The target is a putative restriction endonuclease domain-containing protein from Actinomycetes.

Target sequence: MPPSEPLTTSAEYLLEAFLGLSTPPGFRAQLIEEEIVITPPPDGSHESAFALLSREFMKKPAADFDLSASKGLIVPTGRFIPDGTISPVGHFADAAPWAESAGVHLVFEVTSANPTRDREQKRRGYAAAEIPLYLLVDRSEAKVTLYWAPEGDDYQAHTRVTFGKPLDLPAPFSFTLDTGPLA

Starting nanobody (VHH) sequence: QWQLVESGGGLVQAGGSLRLSCTASGFTVEDNYMGWYRQTAGNEREWVAFIYRSGDTYYADSVKGRFTISRDNAKNTVYLQMNSLKPEDTAVYYCAALLSTADDDDLAGPYWGQGTPVTVSS

The two are predicted to dock like this:
């Protein structure tokens, strides 16, 4: 009998190459759908949007949450680093640099001018990881999208607003995100 | 299609100097992030020095003060000047490129050259 399937050694070699890769200061390396993706240090408007989201998620919910600002997550389609990861308090306290994504409440990404990867590949990967909520701040389209109801390899629902309009976040957050400062 | 071609490796005594060169084709070194990695047998490649699009340079702690990265944009070439060489600098040195893409901030790569061996004898 011939072998039923080839070995997947190329994916194993790619993962080993990725995990062994070092980067110069300020760069981030991710493994996304079998591709190593390197991003340069973020610009100031990206950082301002990150700061807004941080304040909203830390101050408005009734419960406390942890924000992780560069946590490496293991997802079915690779190794992703969300701009922000919101989890229960203490969730990552003893986690390895690359941690399982189970138990995460929300991830958010703040895009650059050409955000194709955040709109598609990362959305699919977060959904496949069954992360309940994915918040995308798309600066090039001036829109904030909340993706939810992950099933299979995509989110089945979303709510989208233009910058300046409020966006309601569901449990466990249960607050209205003020996108006015992004306008 | 692009290529990176390293040269300048060889055998040198401890305390000596070498200059590695990396000539790029298919893209311009000035518009991208260029650097050098090195690899010893049985170990992972590690970055050594990088020159950013801005011209800013960065070095791994193990080589600071001894190695200098530079570029010649007219020749589309990146250099690594390695001074005060030590036996622990013995490795295969790889030119690396991280290329800007048209569609977003993501960089393509790293892309590697074939490597140039450097041996530092005691």
């Amino acid at each position: 009998m011939p072998p039923s399937e080839p070995l997947t050694t190329s994916a194993e070699y790619l993962l080993e190459a990725f995990l062994g890769l070092s980067t110069p200061p300020g760069f981030r390396a991710q493994l996304i759908e079998e591709e190593i993706v390197i991003t340069p240090p973020p610009d100031g408007s990206h950082e301002s949007a990150f700061a807004l989201l941080s304040r909203e998620f830390m101050k408005k919910p009734a419960a406390d949450f942890d924000l992780s600002a560069s946590k490496g997550l293991i997802v079915p389609t690779g190794r992703f680093i969300p701009d922000g990861t919101i989890s229960p308090v203490g969730h990552f306290a003893d986690a390895a640099p690359w941690a399982e994504s189970a138990g995460v409440h929300l991830v958010f990404e703040v895009t650059s001018a050409n955000p194709t990867r955040d709109r598609e590949q990362k959305r699919r990967g977060y959904a496949a990881a069954e992360i309940p909520l994915y918040l995308l701040v798309d600066r090039s389209e001036a829109k904030v999208t909340l993706y939810w109801a992950p099933e299979g390899d995509d989110y089945q629902a979303h709510t989208r607003v233009t910058f300046g309009k409020p966006l309601d976040l569901p449990a466990p957050f249960s607050f209205t995100l003020d996108t006015g400062p992004l306008a | 299609q692009w290529q990176l071609v390293e040269s300048g490796g060889g055998l040198v005594q401890a305390g000596g100097s070498l200059r590695l060169s990396c000539t790029a084709s298919g893209f311009t070194v000035e518009d991208n992030y260029m650097g050098w990695y090195r690899q010893t047998a049985g170990n992972e490649r590690e970055w050594v020095a990088f020159i950013y699009r801005s011209g800013d340079t960065y070095y791994a702690d193990s080589v600071k003060g001894r190695f200098t990265i530079s570029r010649d944009n007219a020749k589309n070439t990146v250099y690594l000047q390695m001074n005060s060489l030590k036996p622990e600098d013995t490795a295969v040195y790889y030119c690396a490129a991280l290329l800007s893409t048209a569609d977003d901030d993501d960089l393509a790569g790293p892309y590697w050259g074939q490597g140039t061996p450097v041996t530092v004898s005691s």

All structures and binding effects here are model predictions, and experiments might show otherwise.

Mutant 1 combines Y58A in the binder's CDR2 with D104L, D106G and L107K in CDR3. Y58 rests against target P25, D104 grazes target N114, and D106 forms a salt bridge with target R117. L107 sits among target F27, I38 and P40, with a backbone hydrogen bond to I38. The set is predicted to weaken binding, so the start remains the running best. The mutant cannot be placed reliably. A lysine in a nonpolar patch is a plausible cost, but the four effects cannot be separated.

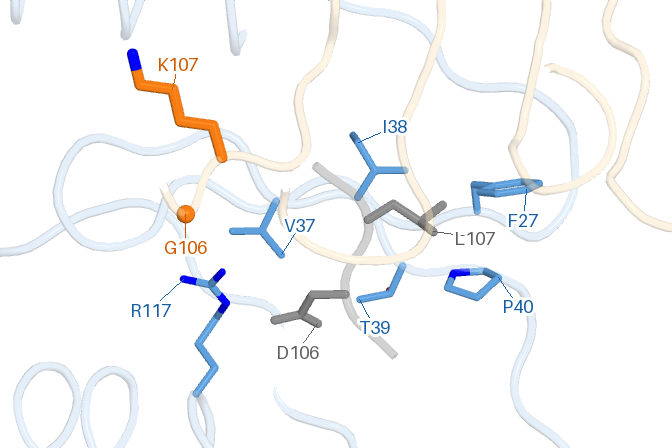
D106G and L107K overlaid on the earlier pose near target F27, I38, P40 and R117, with old side chains gray, new ones orange and target residues blue. Throughout, dashed lines are the polar contacts of just the one model drawn; the description keeps to bonds found in a majority of the models.

Mutant 2 carries only D106T, replacing the aspartate paired with target R117. The modelled interface improves, and this becomes the running best. T106 keeps R117 as a partner through a hydrogen bond. Trading a salt bridge for a neutral contact does not obviously explain the gain, though threonine may be easier to strip of water.

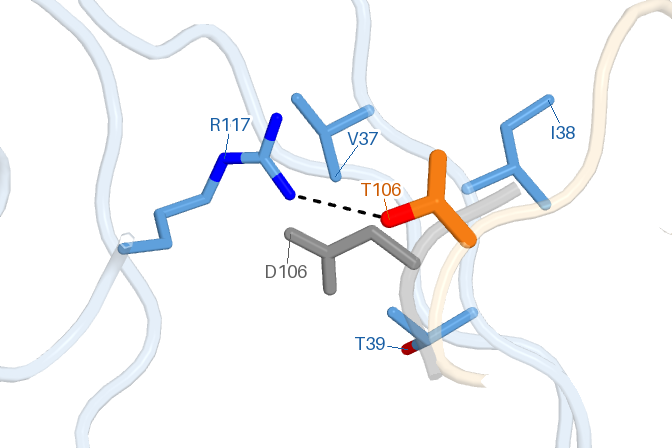
D106T beside target V37, T39 and R117.

Mutant 3 makes Y52R in CDR2, where the tyrosine hydrogen-bonds to the backbone of target P25 and leans on target F27. The substitution is predicted to be severely damaging. No dependable pose emerges. Arginine can donate hydrogen bonds, but its flexible, charged side chain is probably a poor substitute for a flat ring beside proline and phenylalanine.

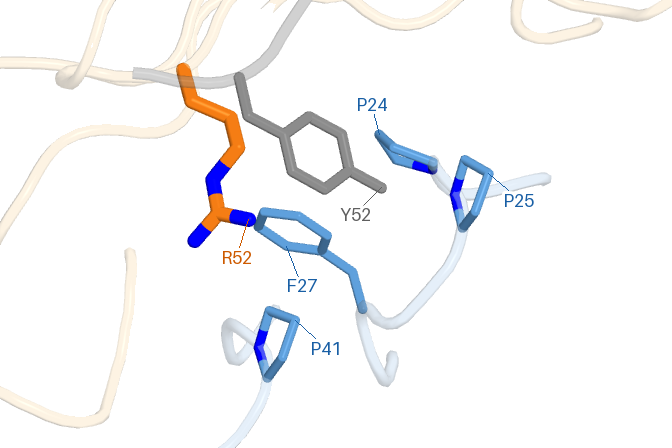
Y52R beside target P24, P25 and F27.

Mutant 4 brings together Y52S, L98M, D105N and G109I. Y52 engages target P25 and F27, and L98 lies against target F27 and I38. D105 touches target S112 and hydrogen-bonds to the backbone of target A113, while G109 just reaches I38. The modelled interaction gets much weaker, and the binding geometry is left uncertain. Loss of the Y52 ring would fit mutant 3, although the other three substitutions may contribute.

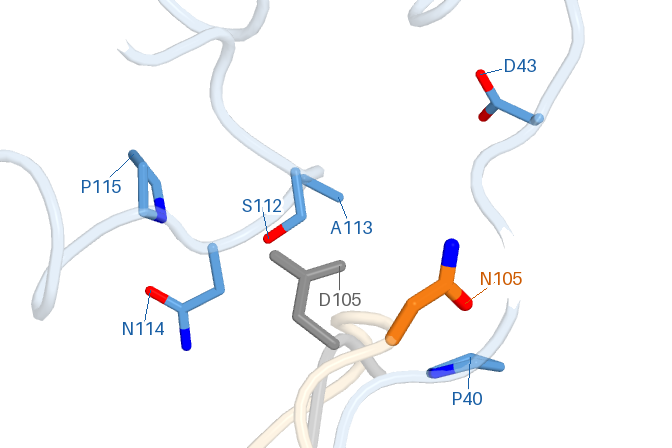
D105N near target S112, A113 and N114.

Mutant 5 is Y33D, at a CDR1 tyrosine that lies against target F27 and P40. It is predicted to bind far more weakly. The new contacts cannot be assigned, but a short carboxylate would cover little of this nonpolar surface and find no compensating charge on either residue.

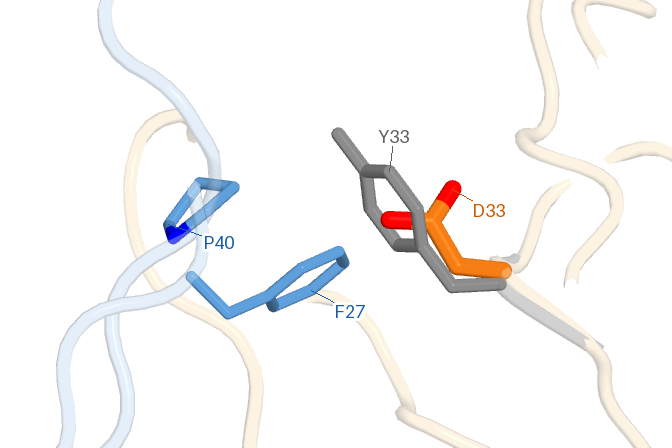
Y33D overlaid on the earlier pose, with target F27 and P40.

Mutant 6 introduces F50M in CDR2, where the phenylalanine meets target P24. The modelled interface deteriorates, with no trustworthy placement of the binder. Methionine is also hydrophobic, so the loss suggests that shape matters here: an aromatic face suits a proline ring.

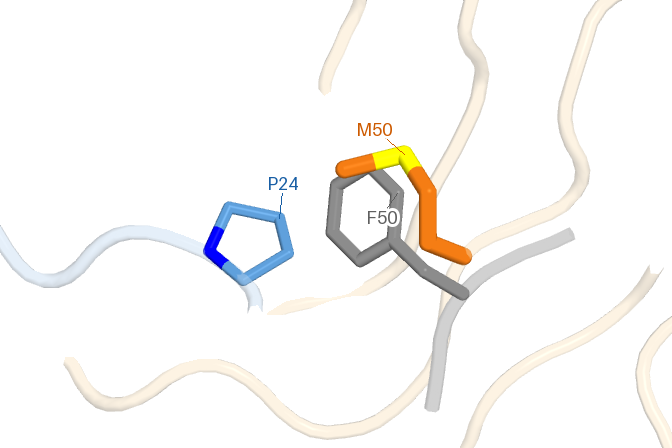
F50M beside target P24.

Mutant 7 pairs Y33I with L107Y. Both old residues contact target F27 and P40, and L107 also holds target I38 through packing and a backbone hydrogen bond. The pair is predicted to be advantageous and joins D106T in the running best. I33 only skims F27 and P40, while Y107 keeps the backbone bond and lies against P40. Elsewhere, binder Y37 gains target L21, binder F50 gains F27, and binder D103 bonds to the backbone of target T116, though binder Y52 loses its bond to target P25. Shrinking one side chain may make room for enlarging the other, but this mutant alone cannot divide the credit.

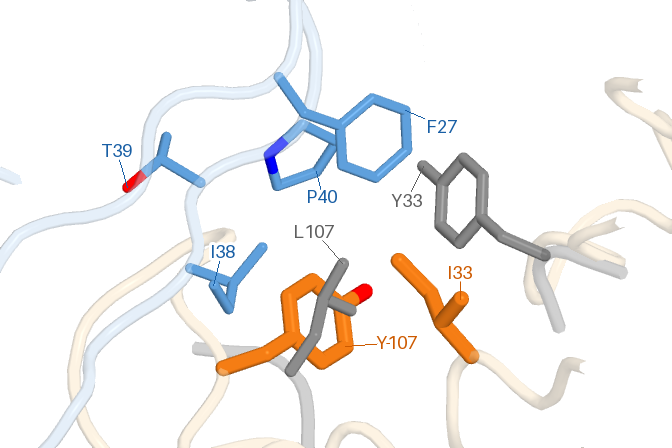
L107Y and Y33I around target F27, I38 and P40.

Mutant 8 contains I33Y, A102L, D104S and Y111F. Three of the old residues make only faint contacts: I33 with target F27 and P40, A102 with target N114, and Y111 with target E35. The D104 backbone hydrogen-bonds to target S112. Together the substitutions are predicted to weaken binding greatly. Y33 settles against F27 and P40, but S104 only brushes target S112 and A113, and L102 and F111 have no lasting partner. The Y37, F50 and D103 contacts gained in mutant 7 disappear. Binder Y52, L98 and D105 regain contacts with target P25, F27 and S112, respectively, apparently without making up the loss.

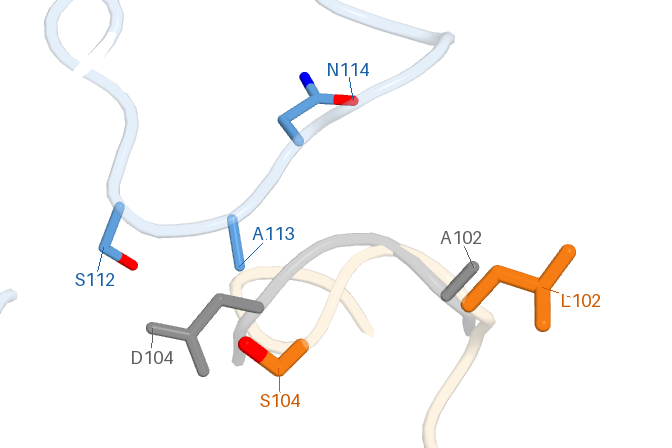
D104S and A102L near target S112, A113 and N114.

Mutant 9 isolates I33Y, replacing the isoleucine that lightly touches target F27 and P40. The modelled interaction gets weaker. Y33 contacts both residues more fully, and binder D105 and T106 hydrogen-bond to target S112 and R117, respectively. However, binder F50 loses F27 and binder D103 loses target T116. Isoleucine is thus favored in this background, perhaps because tyrosines at both 33 and 107 compete for space around P40.

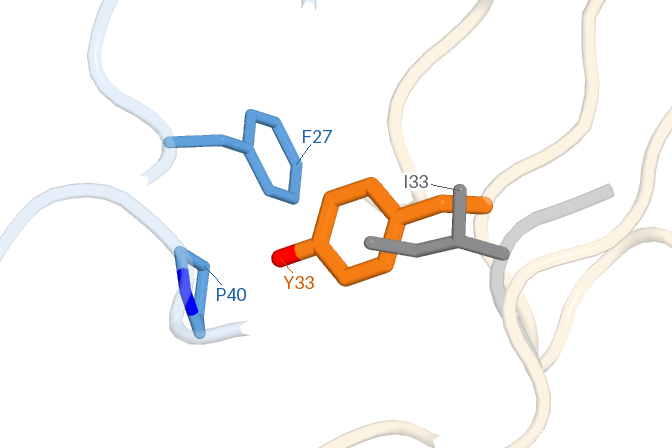
I33Y beside target F27 and P40.

Mutant 10 changes CDR3 with D105G, T106D, Y107L and P110D. D105 grazes target T39 and P40, T106 rests on target V37, Y107 engages P40 and the backbone of target I38, and P110 meets target L21. The modelled interface deteriorates sharply, and the pose is unresolved. P110D would put a charge beside a leucine while loosening the loop, a plausible penalty that is not tested alone.

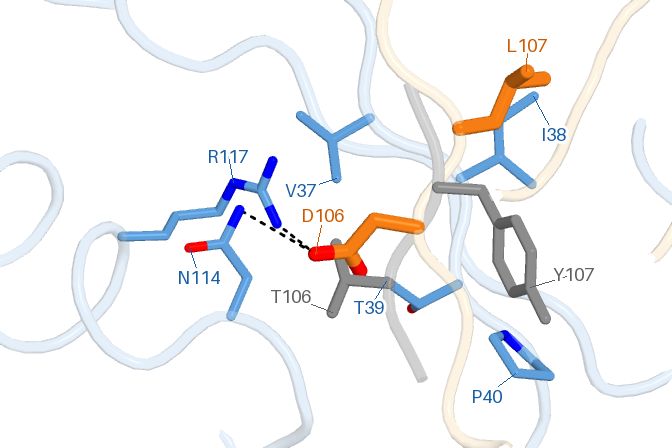
T106D and Y107L near target V37, I38, P40 and R117.

Mutant 11 has A102S, T106D, G109P and P110L. A102 is in slight contact with target N114, T106 and P110 lie against target V37 and L21, and G109 shares a backbone hydrogen bond with target I36. This mutant is predicted to bind much more weakly. The binder shifts, leaving D106 bonded to target S112 but near the like charge of target D118. P109 meets target E35, L110 contacts target L21 and I38, and S102 has no steady partner. Binder Y107 moves against target I32, V37 and R117 and loses its backbone bond to I38, and the F50 and D103 contacts from mutant 7 also go. Proline lacks an amide hydrogen, so disrupted backbone pairing may add to charge repulsion.

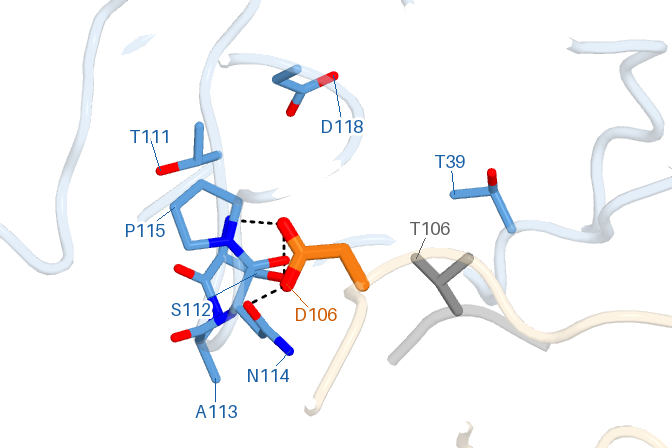
T106D near target S112, A113 and D118.

Mutant 12 makes the single substitution Y107V. The tyrosine covers target P40, and its backbone bonds to that of target I38. The change is predicted to be highly damaging, and no reliable complex is obtained. With isoleucine at binder position 33, a small valine at 107 may leave too little bulk over the patch around P40.

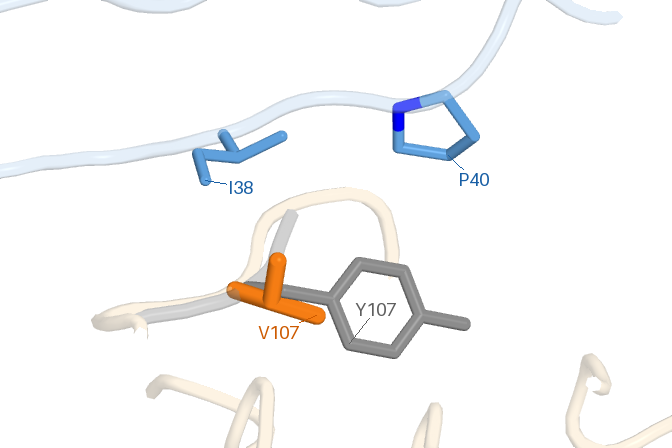
Y107V beside target I38 and P40.

Mutant 13 couples Y107F with G109R. The old residues make backbone hydrogen bonds to target I38 and I36, respectively, and Y107 also touches target P40. The modelled interaction becomes far weaker, with no clear pose to inspect. Phenylalanine keeps the ring, which makes a bulky arginine in place of glycine the likelier cause, but the missing hydroxyl cannot be excluded.

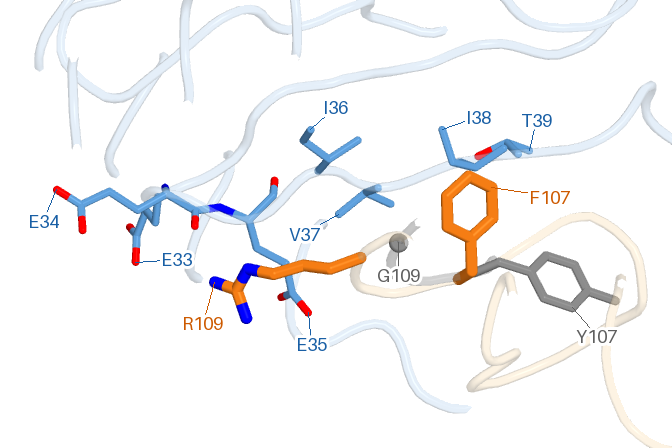
Y107F and G109R overlaid on the earlier pose, along target E33 to T39.

Mutant 14 combines D105S, Y107T, G109L and Y111G. Y107 and G109 supply those same backbone bonds, while D105 skims target T39 and P40 and Y111 skims target E35. The combination is predicted to weaken binding substantially. Its contacts remain uncertain. It both shrinks residue 107 while keeping I33 and replaces G109, so it may share the problems of mutants 12 and 13.

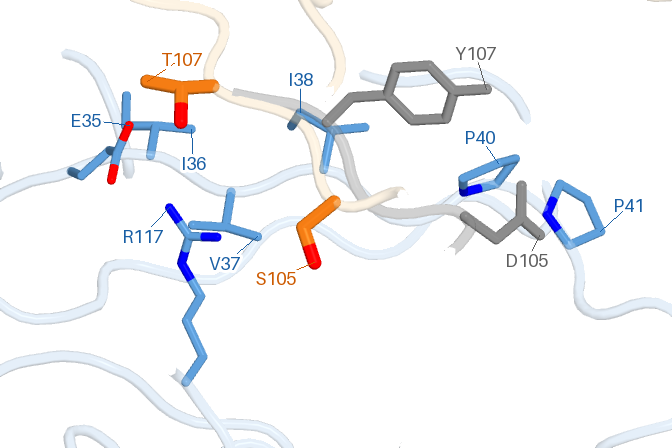
Y107T and D105S overlaid on the earlier pose, near target V37, I38, P40 and R117.

Mutant 15 carries I33Y, D105G, T106E and Y107V. I33 lightly touches target F27 and P40, and D105 target T39 and P40. T106 rests on target V37, and Y107 engages P40 and the backbone of target I38. The mutant is predicted to bind more tightly, and all four substitutions enter the running best. E106 lies along target V37 and R117 and forms a salt bridge with the arginine. V107 keeps the backbone bond and contacts I38 and F27, and Y33 also meets F27, while G105 makes only glancing contacts. Binder Y52 regains target P24 and P25, and binder Y37 moves its packing from target L21 to S22. Binder F50 loses F27, and binder L98 loses I38.

I33Y and Y107V are each predicted to be damaging alone, so context matters. One reading is that these positions favor one tyrosine and one aliphatic residue, in either order. Glutamate's longer reach or glycine's flexibility could also supply the gain, since neither is isolated.

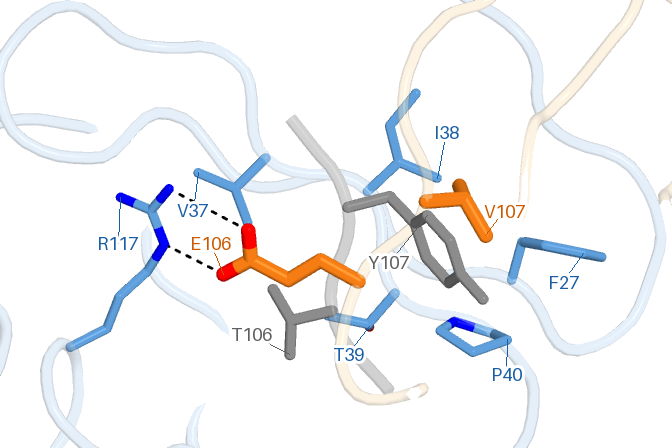
T106E and Y107V among target F27, V37, I38 and R117.

Mutant 16 consists of Y33L, Y52F, D103H and G109V. Y33 contacts target F27, and Y52 lies against target P24 and F27 while bonding to the backbone of target P25. D103 touches and hydrogen-bonds to target N114, and G109 grazes target I38. The modelled interface deteriorates markedly, and the binder has no well-defined placement. Possible causes include loss of the Y52 hydroxyl, too little bulk across positions 33 and 107, and a branched residue at 109.

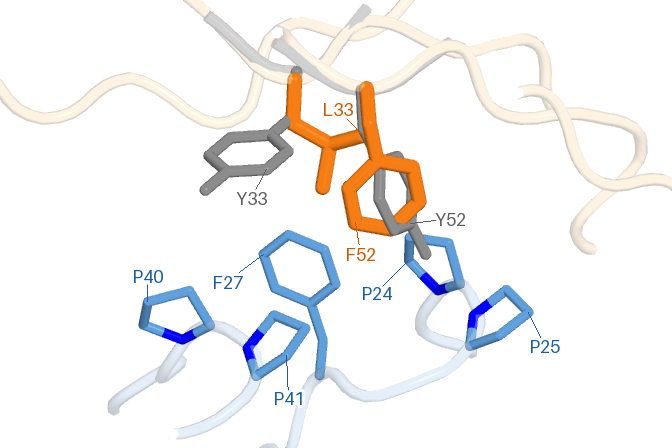
Y52F and Y33L overlaid on the earlier pose, near target P24, P25, F27 and P40.

The best design overall is mutant 15, which differs from the start by D105G, D106E and L107V. It is predicted to bind far more tightly than the start, with moderate confidence in its modelled interface.

Final sequence: QWQLVESGGGLVQAGGSLRLSCTASGFTVEDNYMGWYRQTAGNEREWVAFIYRSGDTYYADSVKGRFTISRDNAKNTVYLQMNSLKPEDTAVYYCAALLSTADDGEVAGPYWGQGTPVTVSS

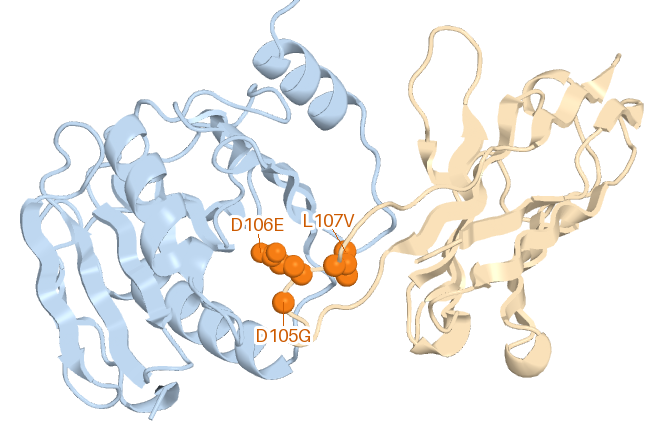
The whole final complex, with the target pale blue, the binder pale orange and the side chains that differ from the start as orange spheres.

The predictions favor a binder that covers the target's G20 to F27 stretch with aromatic side chains. In the binder's framework, W47 spans target S22 to P25, Y37 bonds to the backbone of target S22, and E44 meets target G20, though none of these is varied. In CDR2, F50 is favored over methionine against target P24, and Y52 over arginine against target P24, P25 and F27. Binder Y58 adds another ring on P25.

In CDR3, the favored design places nonpolar L98, V107 and P110 against target L21, P24, F27 and I38, with the backbone of 107 bonded to I38. Binder positions 33 and 107 seem best chosen together, as one tyrosine and one aliphatic residue. On the polar side, binder D103 bonds to target N114, and position 106 suits threonine or glutamate, which can both contact target V37 and bond to target R117.

The predictions argue against bringing charge to the nonpolar patch around target F27 or removing the rings at binder positions 50 and 52. They also favor keeping binder G109: every mutant replacing it is predicted to bind far more weakly, although each carries other substitutions too.